# A helical minibinder against a fungal integrase zinc-binding domain-containing protein

The target, an integrase zinc-binding domain-containing protein from Coprinopsis marcescibilis: MISLENEDSPQGISVPEIIQGQYNKCRFFRTVVHNPHQYKNFDLENDLLYMKLEDGRRVLAIPECKFNGRNIREIIIGEAHSLLAHLGTRKTLDYLTDHVWWKKIGQ

The 75-residue starting binder: DESEYEDLYLKVQILQLLMAILAEKYEEALERYRRSGSESDRREVEELREIFRVTYRKYQRARSRLIRLARRRSQ

Computed backbone of the complex, before any changes:
């Protein structure tokens, strides 16, 4: 079992503070947030949006937003590719899509 | 420079997310190996362990630099 030396590393996926509350800046996620009864496969908890999968797992929705001019989705893809490239693009994407989601991820 | 601090803050947050993903994949691979005993499953466990180690070092370096920049901003 690998141990993490991190002051704020909770169990499971760490939630970036940068995306919390940023869903209104994305047209699709703004619609989801404002119509919860029509989008029952999504949960909003503590200003973070999760998509529920059919097997009972939840994945974190990543809005299209920028931090200091940097596109968050592009940074996630870039870092994942840098660390996982030797496993191939498909496996890298599979790892990501088990934990995060956005429309057309994988394109 | 505030731009460098914010870029590094973002990098630290993304690496934390990737470490969490890798930890889960490691546990899944370990469970598969426990059930199968196969050499290919064993190799996947070792690969994920190594990838996690590399990711953790990258995180540590980024976090250390972030702390140093934070100290300069508090002067």
């Amino acid at each position: 079992m690998i141990s993490l030396e991190n002051e704020d590393s909770p169990q499971g996926i760490s939630v970036p503070e940068i995306i919390q509350g940023q869903y209104n800046k994305c047209r699709f996620f703004r619609t989801v947030v404002h119509n919860p009864h029509q989008y029952k496969n999504f949960d909003l908890e503590n200003d973070l949006l999760y998509m529920k999968l059919e097997d009972g797992r939840r994945v974190l929705a990543i809005p299209e937003c920028k931090f200091n001019g940097r596109n968050i989705r592009e940074i996630i893809i870039g870092e994942a590719h840098s660390l996982l490239a030797h496993l191939g693009t498909r496996k890298t994407l599979d790892y990501l899509t088990d934990h995060v989601w956005w429309k057309k991820i994988g394109q | 420079d505030e731009s460098e601090y914010e870029d590094l803050y973002l990098k630290v947050q993304i690496l934390q997310l990737l470490m969490a993903i890798l930890a889960e994949k490691y546990e899944e691979a370990l469970e598969r190996y426990r059930r199968s005993g196969s050499e290919s499953d064993r190799r996947e466990v070792e690969e994920l362990r190594e990838i996690f180690r590399v990711t953790y070092r990258k995180y540590q370096r980024a976090r250390s630099r972030l702390i140093r920049l934070a100290r300069r901003r508090s002067q």

The site centred on a helical stretch of the target running from Ile72 through Glu79 to Leu87. Target Ile18, Phe67 and Asn68 lay toward one end, and Tyr95, Asp98 and His99 toward the other. The binder's helix 1 spanned this surface, while helix 2 met the region around target Leu83.

All structures and binding outcomes here were computed, and none was measured in an assay. Each trial made its replacements in the incumbent, the best design up to that point.

## The surface around target Leu83 and Tyr95

With T55L in place, predicted binding was weaker than for the starting design. Binder Thr55 had packed against target Leu83, but the variant could not be placed with confidence. A leucine may be too long for this spot, though without a reliable structure that remains a guess.

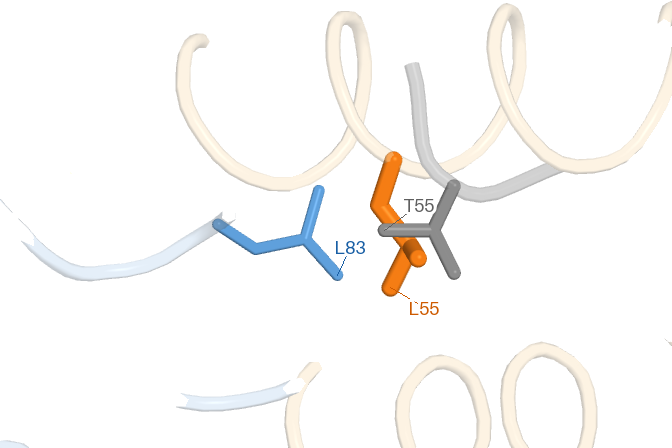
T55L beside target Leu83, with the old side chain in gray, the new one in orange and target residues in blue. Here and below, any dashes link polar atoms that lie close in one sampled model; some don't hold up in repeat predictions, and the text doesn't count them.

E44F was expected to leave binding as it was. Binder Glu44 gave up its salt bridge to target Lys91, and the phenylalanine lay against that lysine instead, while binder Ile51 lost target Leu84. The charge pair seemed dispensable, and the starting design stayed.

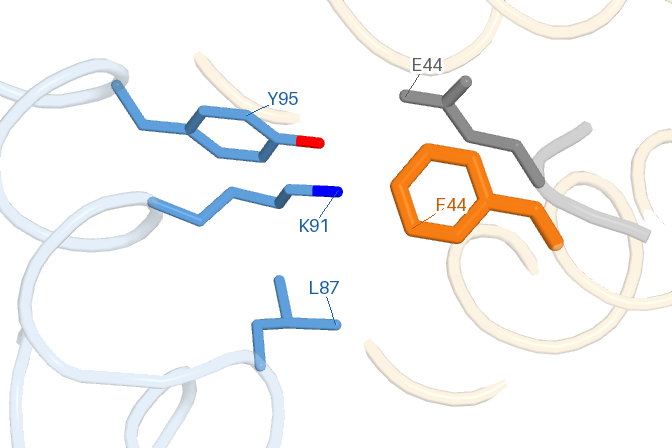
E44F with target Leu87, Lys91 and Tyr95.

The next trial, Q16G/L48P, came out likely on par with the incumbent. Binder Gln16 had only grazed target Ser14, and the glycine made no lasting contact. Pro48 kept little of the leucine's packing on target Tyr95. The pose shifted, however: binder Leu18 reached target Leu83, and binder Glu47 gained a salt bridge to target Lys91 and a hydrogen bond to Tyr95. These gains may have offset two replacements that usually destabilize helices. Neither was kept.

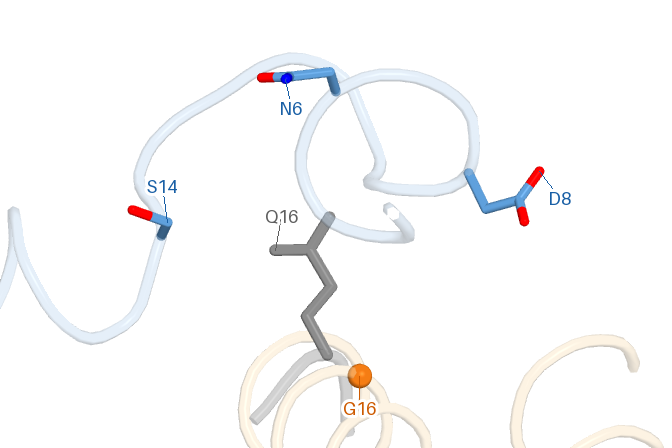
Q16G with target Asn6, Asp8 and Ser14.

L22F tightened the binder's predicted grip. Leu22 had rested on target Tyr95 alone, whereas the phenylalanine also reached Leu83 and Leu84, probably bridging a hydrophobic space too wide for leucine. Binder Leu17 gained target Ile76 and binder Lys25 gained His99, although binder Ile21 and Ile51 lost Tyr95 and Leu87, respectively. This design became the incumbent.

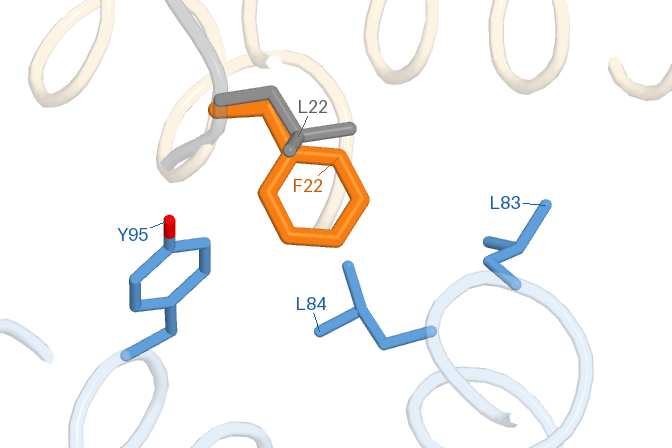
L22F with target Leu83, Leu84 and Tyr95.

For I51L, computed affinity worsened. Binder Ile51 had packed on target Leu84, and the leucine added Leu83 and Tyr95, the very residues that binder Phe22 had been using. Phe22 lost Leu84, and binder Leu17 lost target Ile76. Despite new contacts from binder Tyr9 and Lys11, the leucine seems to have competed with a better-placed neighbour, and it was dropped.

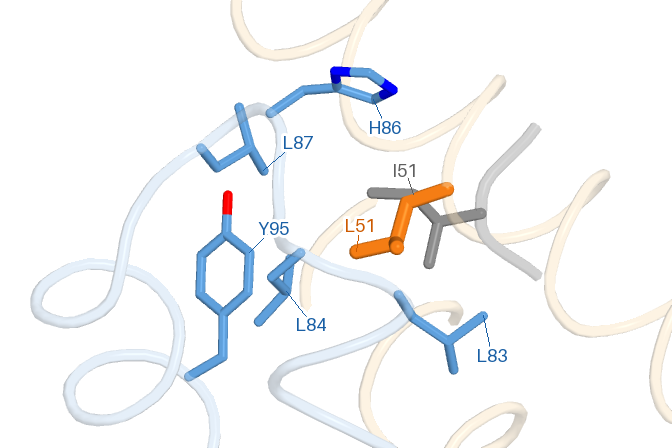
I51L with target Leu83, Leu84, His86, Leu87 and Tyr95.

## The margins of the interface

Q16R/F52Y improved predicted binding. Binder Arg16 settled against target Ser14, which the glutamine had only brushed, while binder Tyr52 gave up the phenylalanine's packing on target Leu4. Arginine's reach may suit this loop, but neither replacement was tested alone, so the credit cannot be divided. Both entered the incumbent.

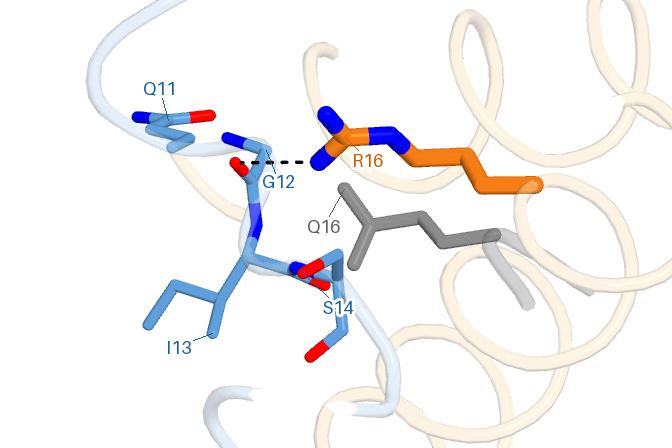
Q16R with target Gln11, Gly12, Ile13 and Ser14.

With K58I, modelled binding was weaker, and the incumbent stood. Binder Lys58 had formed a salt bridge with target Glu79, whereas the isoleucine packed on His86. Binder Ile51 lost His86 and binder Leu10 lost target Arg70, though binder Glu6 gained a hydrogen bond to Asn68. Hydrophobic packing was apparently poor compensation for removing the acid's partner.

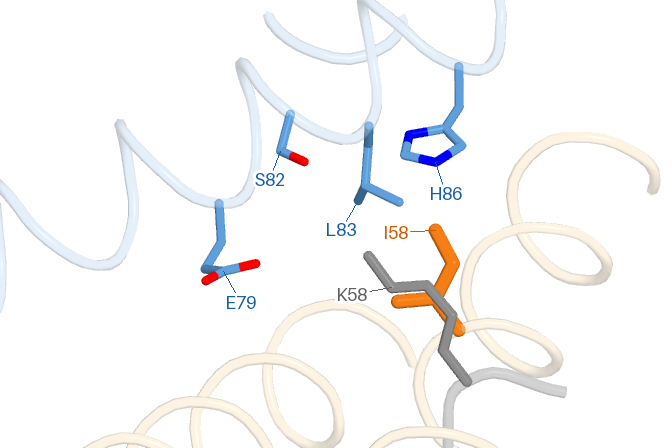
K58I with target Glu79, Ser82, Leu83 and His86.

E44H was expected to make no real difference. By then binder Glu44 only skimmed target Lys91 and Tyr95, and the histidine merely skimmed Tyr95. Binder Ile21 regained Tyr95 and binder Glu47 hydrogen-bonded to target His86, without evident benefit. Having accepted glutamate, phenylalanine and histidine, position 44 looked peripheral, and it was left alone.

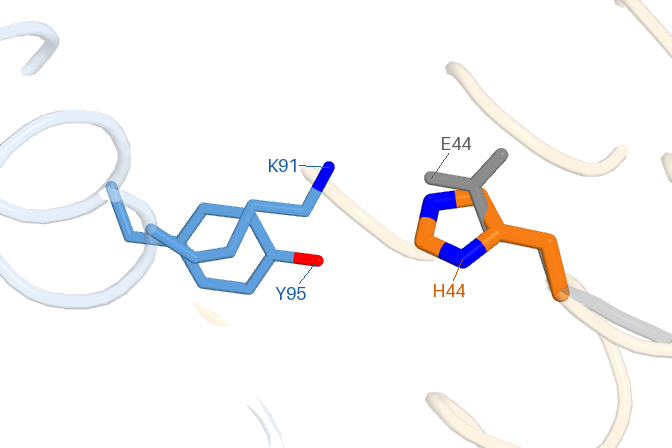
E44H with target Lys91 and Tyr95, the old binder superimposed on the new pose.

V54F left the binder likely far looser than the incumbent. Binder Val54 had scarcely met target Leu83. The ring packed against it, while binder Ile51 lost target His86. Those changes hardly account for so large a fall, though the extra bulk may have kept helix 2 from seating properly. Valine stayed.

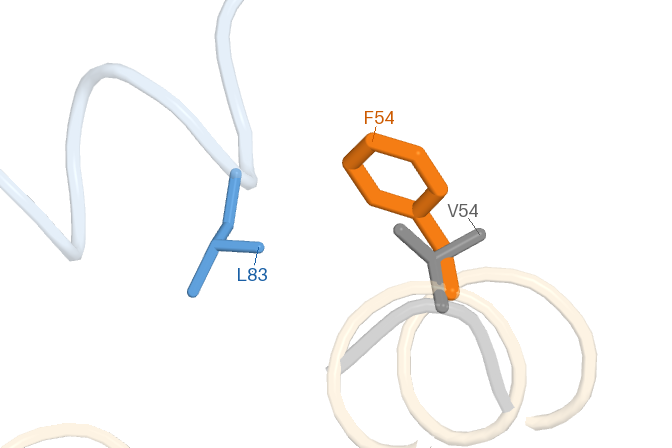
V54F beside target Leu83.

Y9D loosened the predicted grip and was discarded. Binder Tyr9 had packed on target Phe67, while the aspartate made only glancing contact with target Gln11, Gly12 and Ile13. The pose moved, bringing binder Leu66 onto target Pro10, and binder Asp7 lost its hydrogen bond to target Asn68.

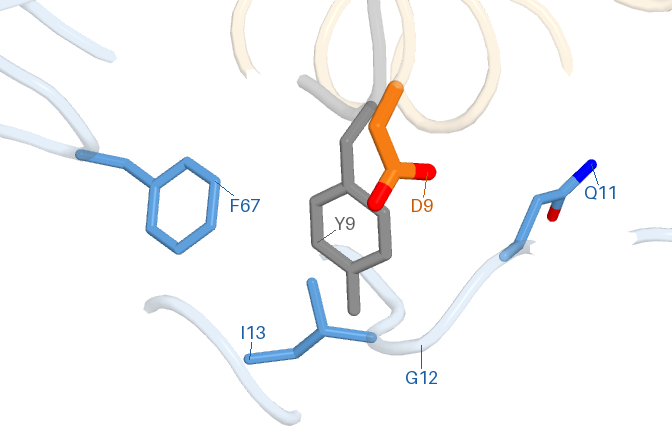
Y9D with target Gln11, Gly12, Ile13 and Phe67.

With Y9R, computed affinity was maintained, so the incumbent stayed. The arginine found no stable partner in place of target Phe67, and binder Glu6 and Leu10 lost their packing on target Asn68 and Arg70, respectively. The ring was therefore probably not essential. Aspartate's penalty more plausibly came from its weak helix propensity or its negative charge near the target's acidic N-terminal region.

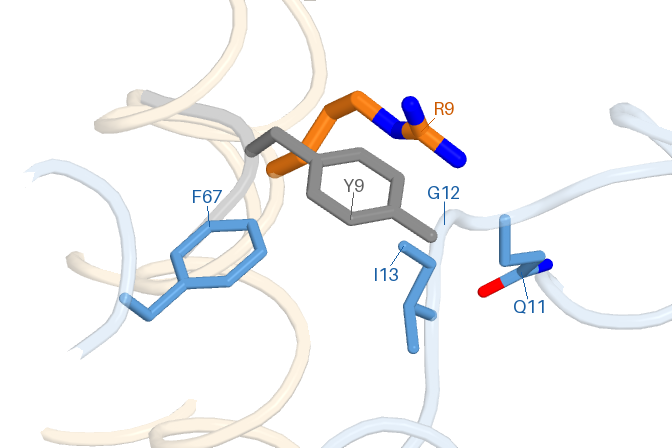
Y9R with target Gln11, Gly12, Ile13 and Phe67.

I67Y did not move predicted binding and was not retained. Binder Ile67 had no persistent contact with the target, and the tyrosine just reached target Ser9. Binder Glu47 again gained a hydrogen bond to target His86. Position 67 seemed too remote for a larger side chain to matter.

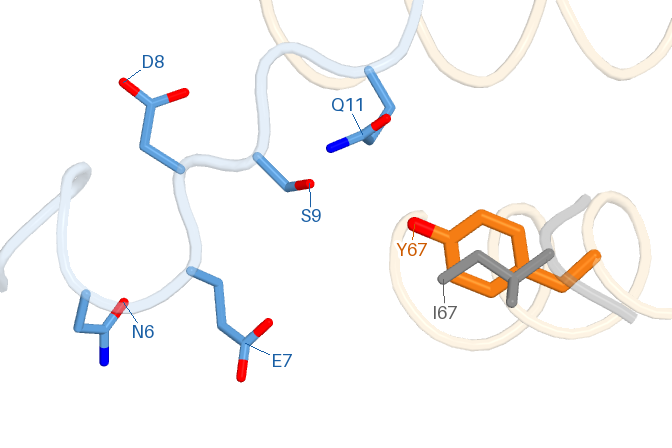
I67Y with target Asn6, Glu7, Asp8, Ser9 and Gln11.

## The hydrophobic face and its polar neighbours

With L18W in place, predicted binding was weaker. Binder Leu18 had sat on target Glu79 and Ala80. The tryptophan kept both, added Ile76, Leu83 and Leu96, and hydrogen-bonded to the Ile76 backbone. Binder Ile21, Tyr52 and Lys58 also gained contacts. None of this explains the decline, although fitting an indole against the target helix may have introduced strain. Leucine remained.

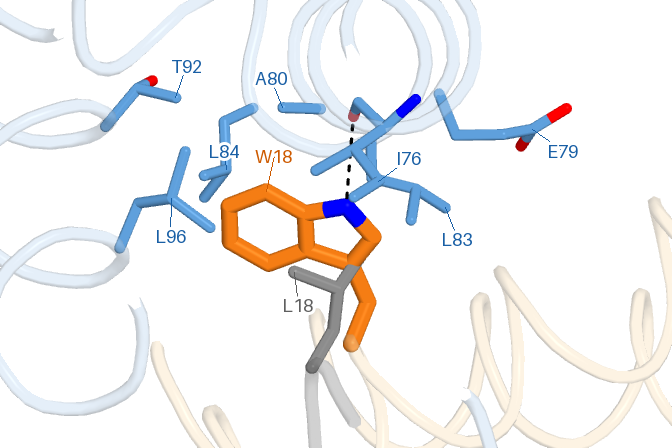
L18W with target Ile76, Glu79, Ala80, Leu83, Leu84, Thr92 and Leu96.

L17F was expected to improve binding, and it joined the incumbent. Binder Leu17 had packed on target Ile76. The phenylalanine lay instead among target Ile13, Ser14, Pro16, Leu60 and Val100, a largely nonpolar pocket that the leucine had not engaged. Filling it apparently outweighed the loss of binder Tyr9's contact with target Phe67 and binder Leu10's with Arg70.

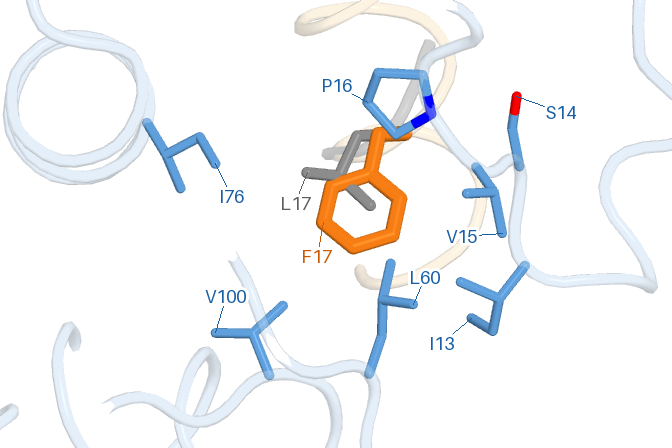
L17F with target Ile13, Ser14, Val15, Pro16, Leu60, Ile76 and Val100.

The reversion F22L made the binder likely far looser than the incumbent. Where binder Phe22 had packed on target Leu83, Leu84 and Tyr95, leucine only grazed the latter two, and binder Ala20 lost target Ile13. Binder Leu18, Glu44 and Ile51 picked up target Leu83, Lys91 and Leu87, respectively, without making up the deficit. Tested in both directions, the ring at position 22 appeared to be an anchor, and it stayed.

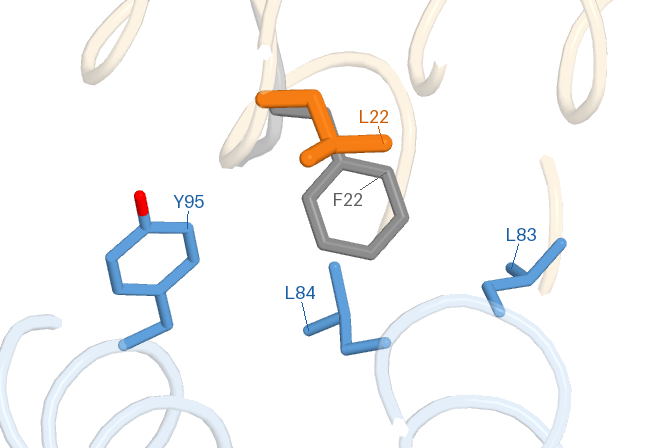
F22L with target Leu83, Leu84 and Tyr95.

E6H kept the predicted grip as it was. Binder His6 packed on target Phe67 and Asn68 just as the glutamate had, suggesting that this contact did not depend on negative charge. Binder Tyr9 and Leu10 recovered target Phe67 and Arg70, but the incumbent was not displaced.

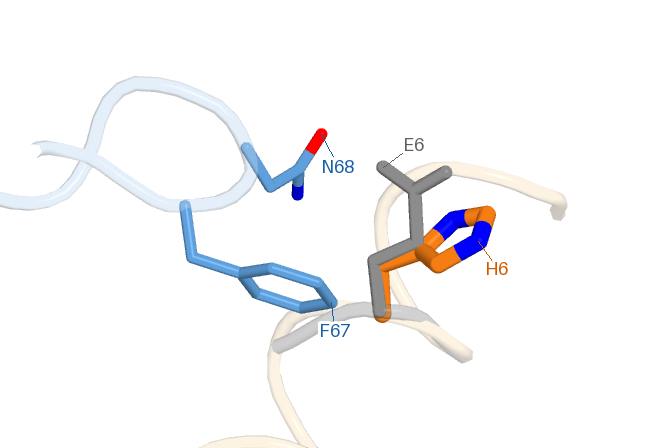
E6H with target Phe67 and Asn68.

For K11R, computed affinity worsened. Binder Lys11 had hardly reached target Glu79, whereas the arginine packed against it and formed a salt bridge. Binder Lys58 lost its own bridge to that glutamate and packed on target Leu83, while binder Phe17 and Ala20 both lost target Ile13. The arginine seems to have taken over an existing charge pair at the expense of packing elsewhere, and it was not kept.

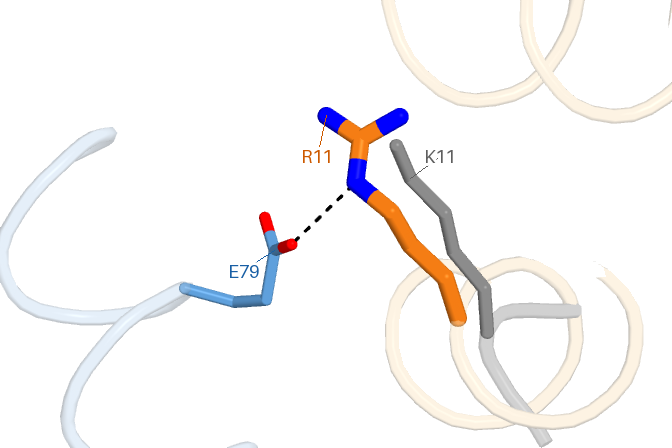
K11R beside target Glu79.

L10V improved predicted binding and was carried forward. Binder Leu10 had packed on target Ile18, Phe67, Ile72 and Ile75, and valine kept all but Ile72. Binder Gln13 gained packing on target Ile18 and a hydrogen bond to the Glu17 backbone, and binder Asp7 packed on target Asn68, although binder Phe17 lost Ser14. The shorter side chain may have let helix 1 settle closer.

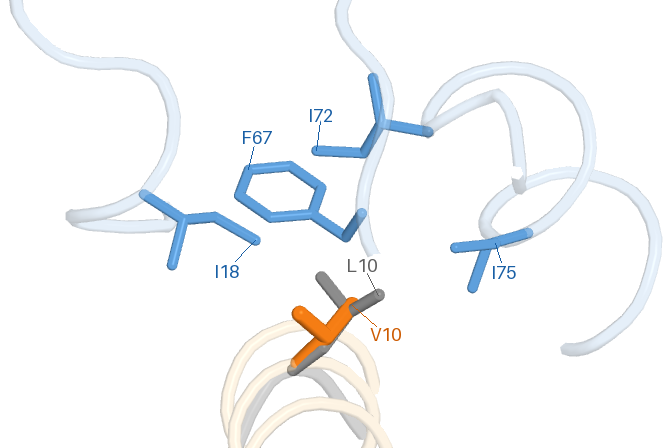
L10V with target Ile18, Phe67, Ile72 and Ile75.

With I51S, modelled binding was about the same, and the incumbent stood. Binder Ile51's packing on target Leu84 and His86 gave way to a hydrogen bond with the Leu83 backbone. Binder Glu44 engaged target Lys91 and Tyr95, while binder Val10, Phe22 and Tyr26 lost target Ile75, Tyr95 and Ile2, respectively. Since serine was tolerated and leucine had earlier been penalized, fit probably mattered more here than hydrophobicity.

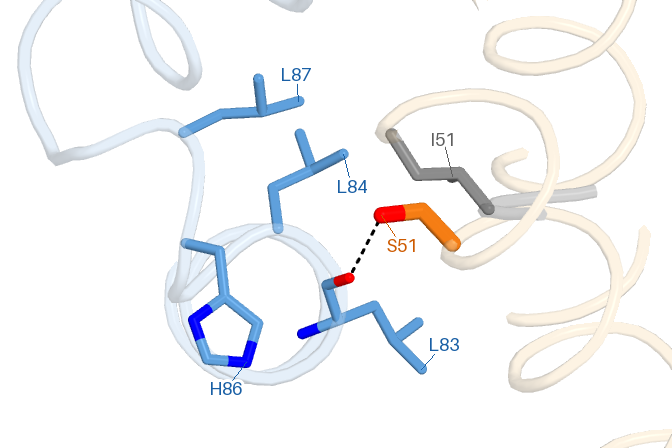
I51S with target Leu83, Leu84, His86 and Leu87.

## What the target wants from a binder

The best design carried L10V/Q16R/L17F/L22F/F52Y. It was predicted to bind far better than the starting design, with a confidently modelled interface.

Its sequence: DESEYEDLYVKVQILRFLMAIFAEKYEEALERYRRSGSESDRREVEELREIYRVTYRKYQRARSRLIRLARRRSQ

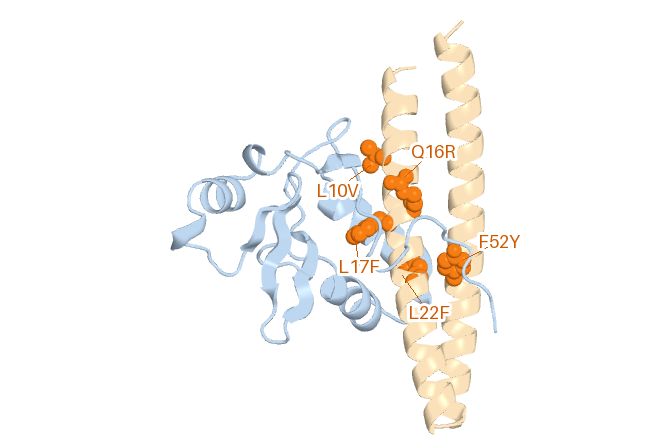
The whole final complex, with the target in pale blue, the binder in pale orange and side chains that differ from the start as orange spheres.

The predictions favored aromatic anchors on helix 1: Phe22 across target Leu83, Leu84 and Tyr95, and Phe17 among target Ile13, Val15, Pro16, Leu60 and Val100. Elsewhere they favored modest side chains, with binder Val10 against target Ile18, Phe67 and Ile75, binder Leu18 over target Ala80, and binder Val54 and Thr55 beside target Leu83.

Among polar contacts, they favored keeping binder Lys58 paired with target Glu79. Binder Arg16, hydrogen-bonded to target Ser14 in the final model, was supported only together with Tyr52. Binder Asp7 and Lys25 retained their salt bridges to target Arg70 and Asp98, but neither was tested. Binder positions 6, 44 and 67 tolerated the replacements tried.

The predictions argued against leucine at binder position 22 or 51, extra bulk at 18, 55 and especially 54, aspartate at 9, and an arginine at 11 competing for target Glu79. Added contacts appeared to help when they filled open hydrophobic space without displacing a useful neighbour.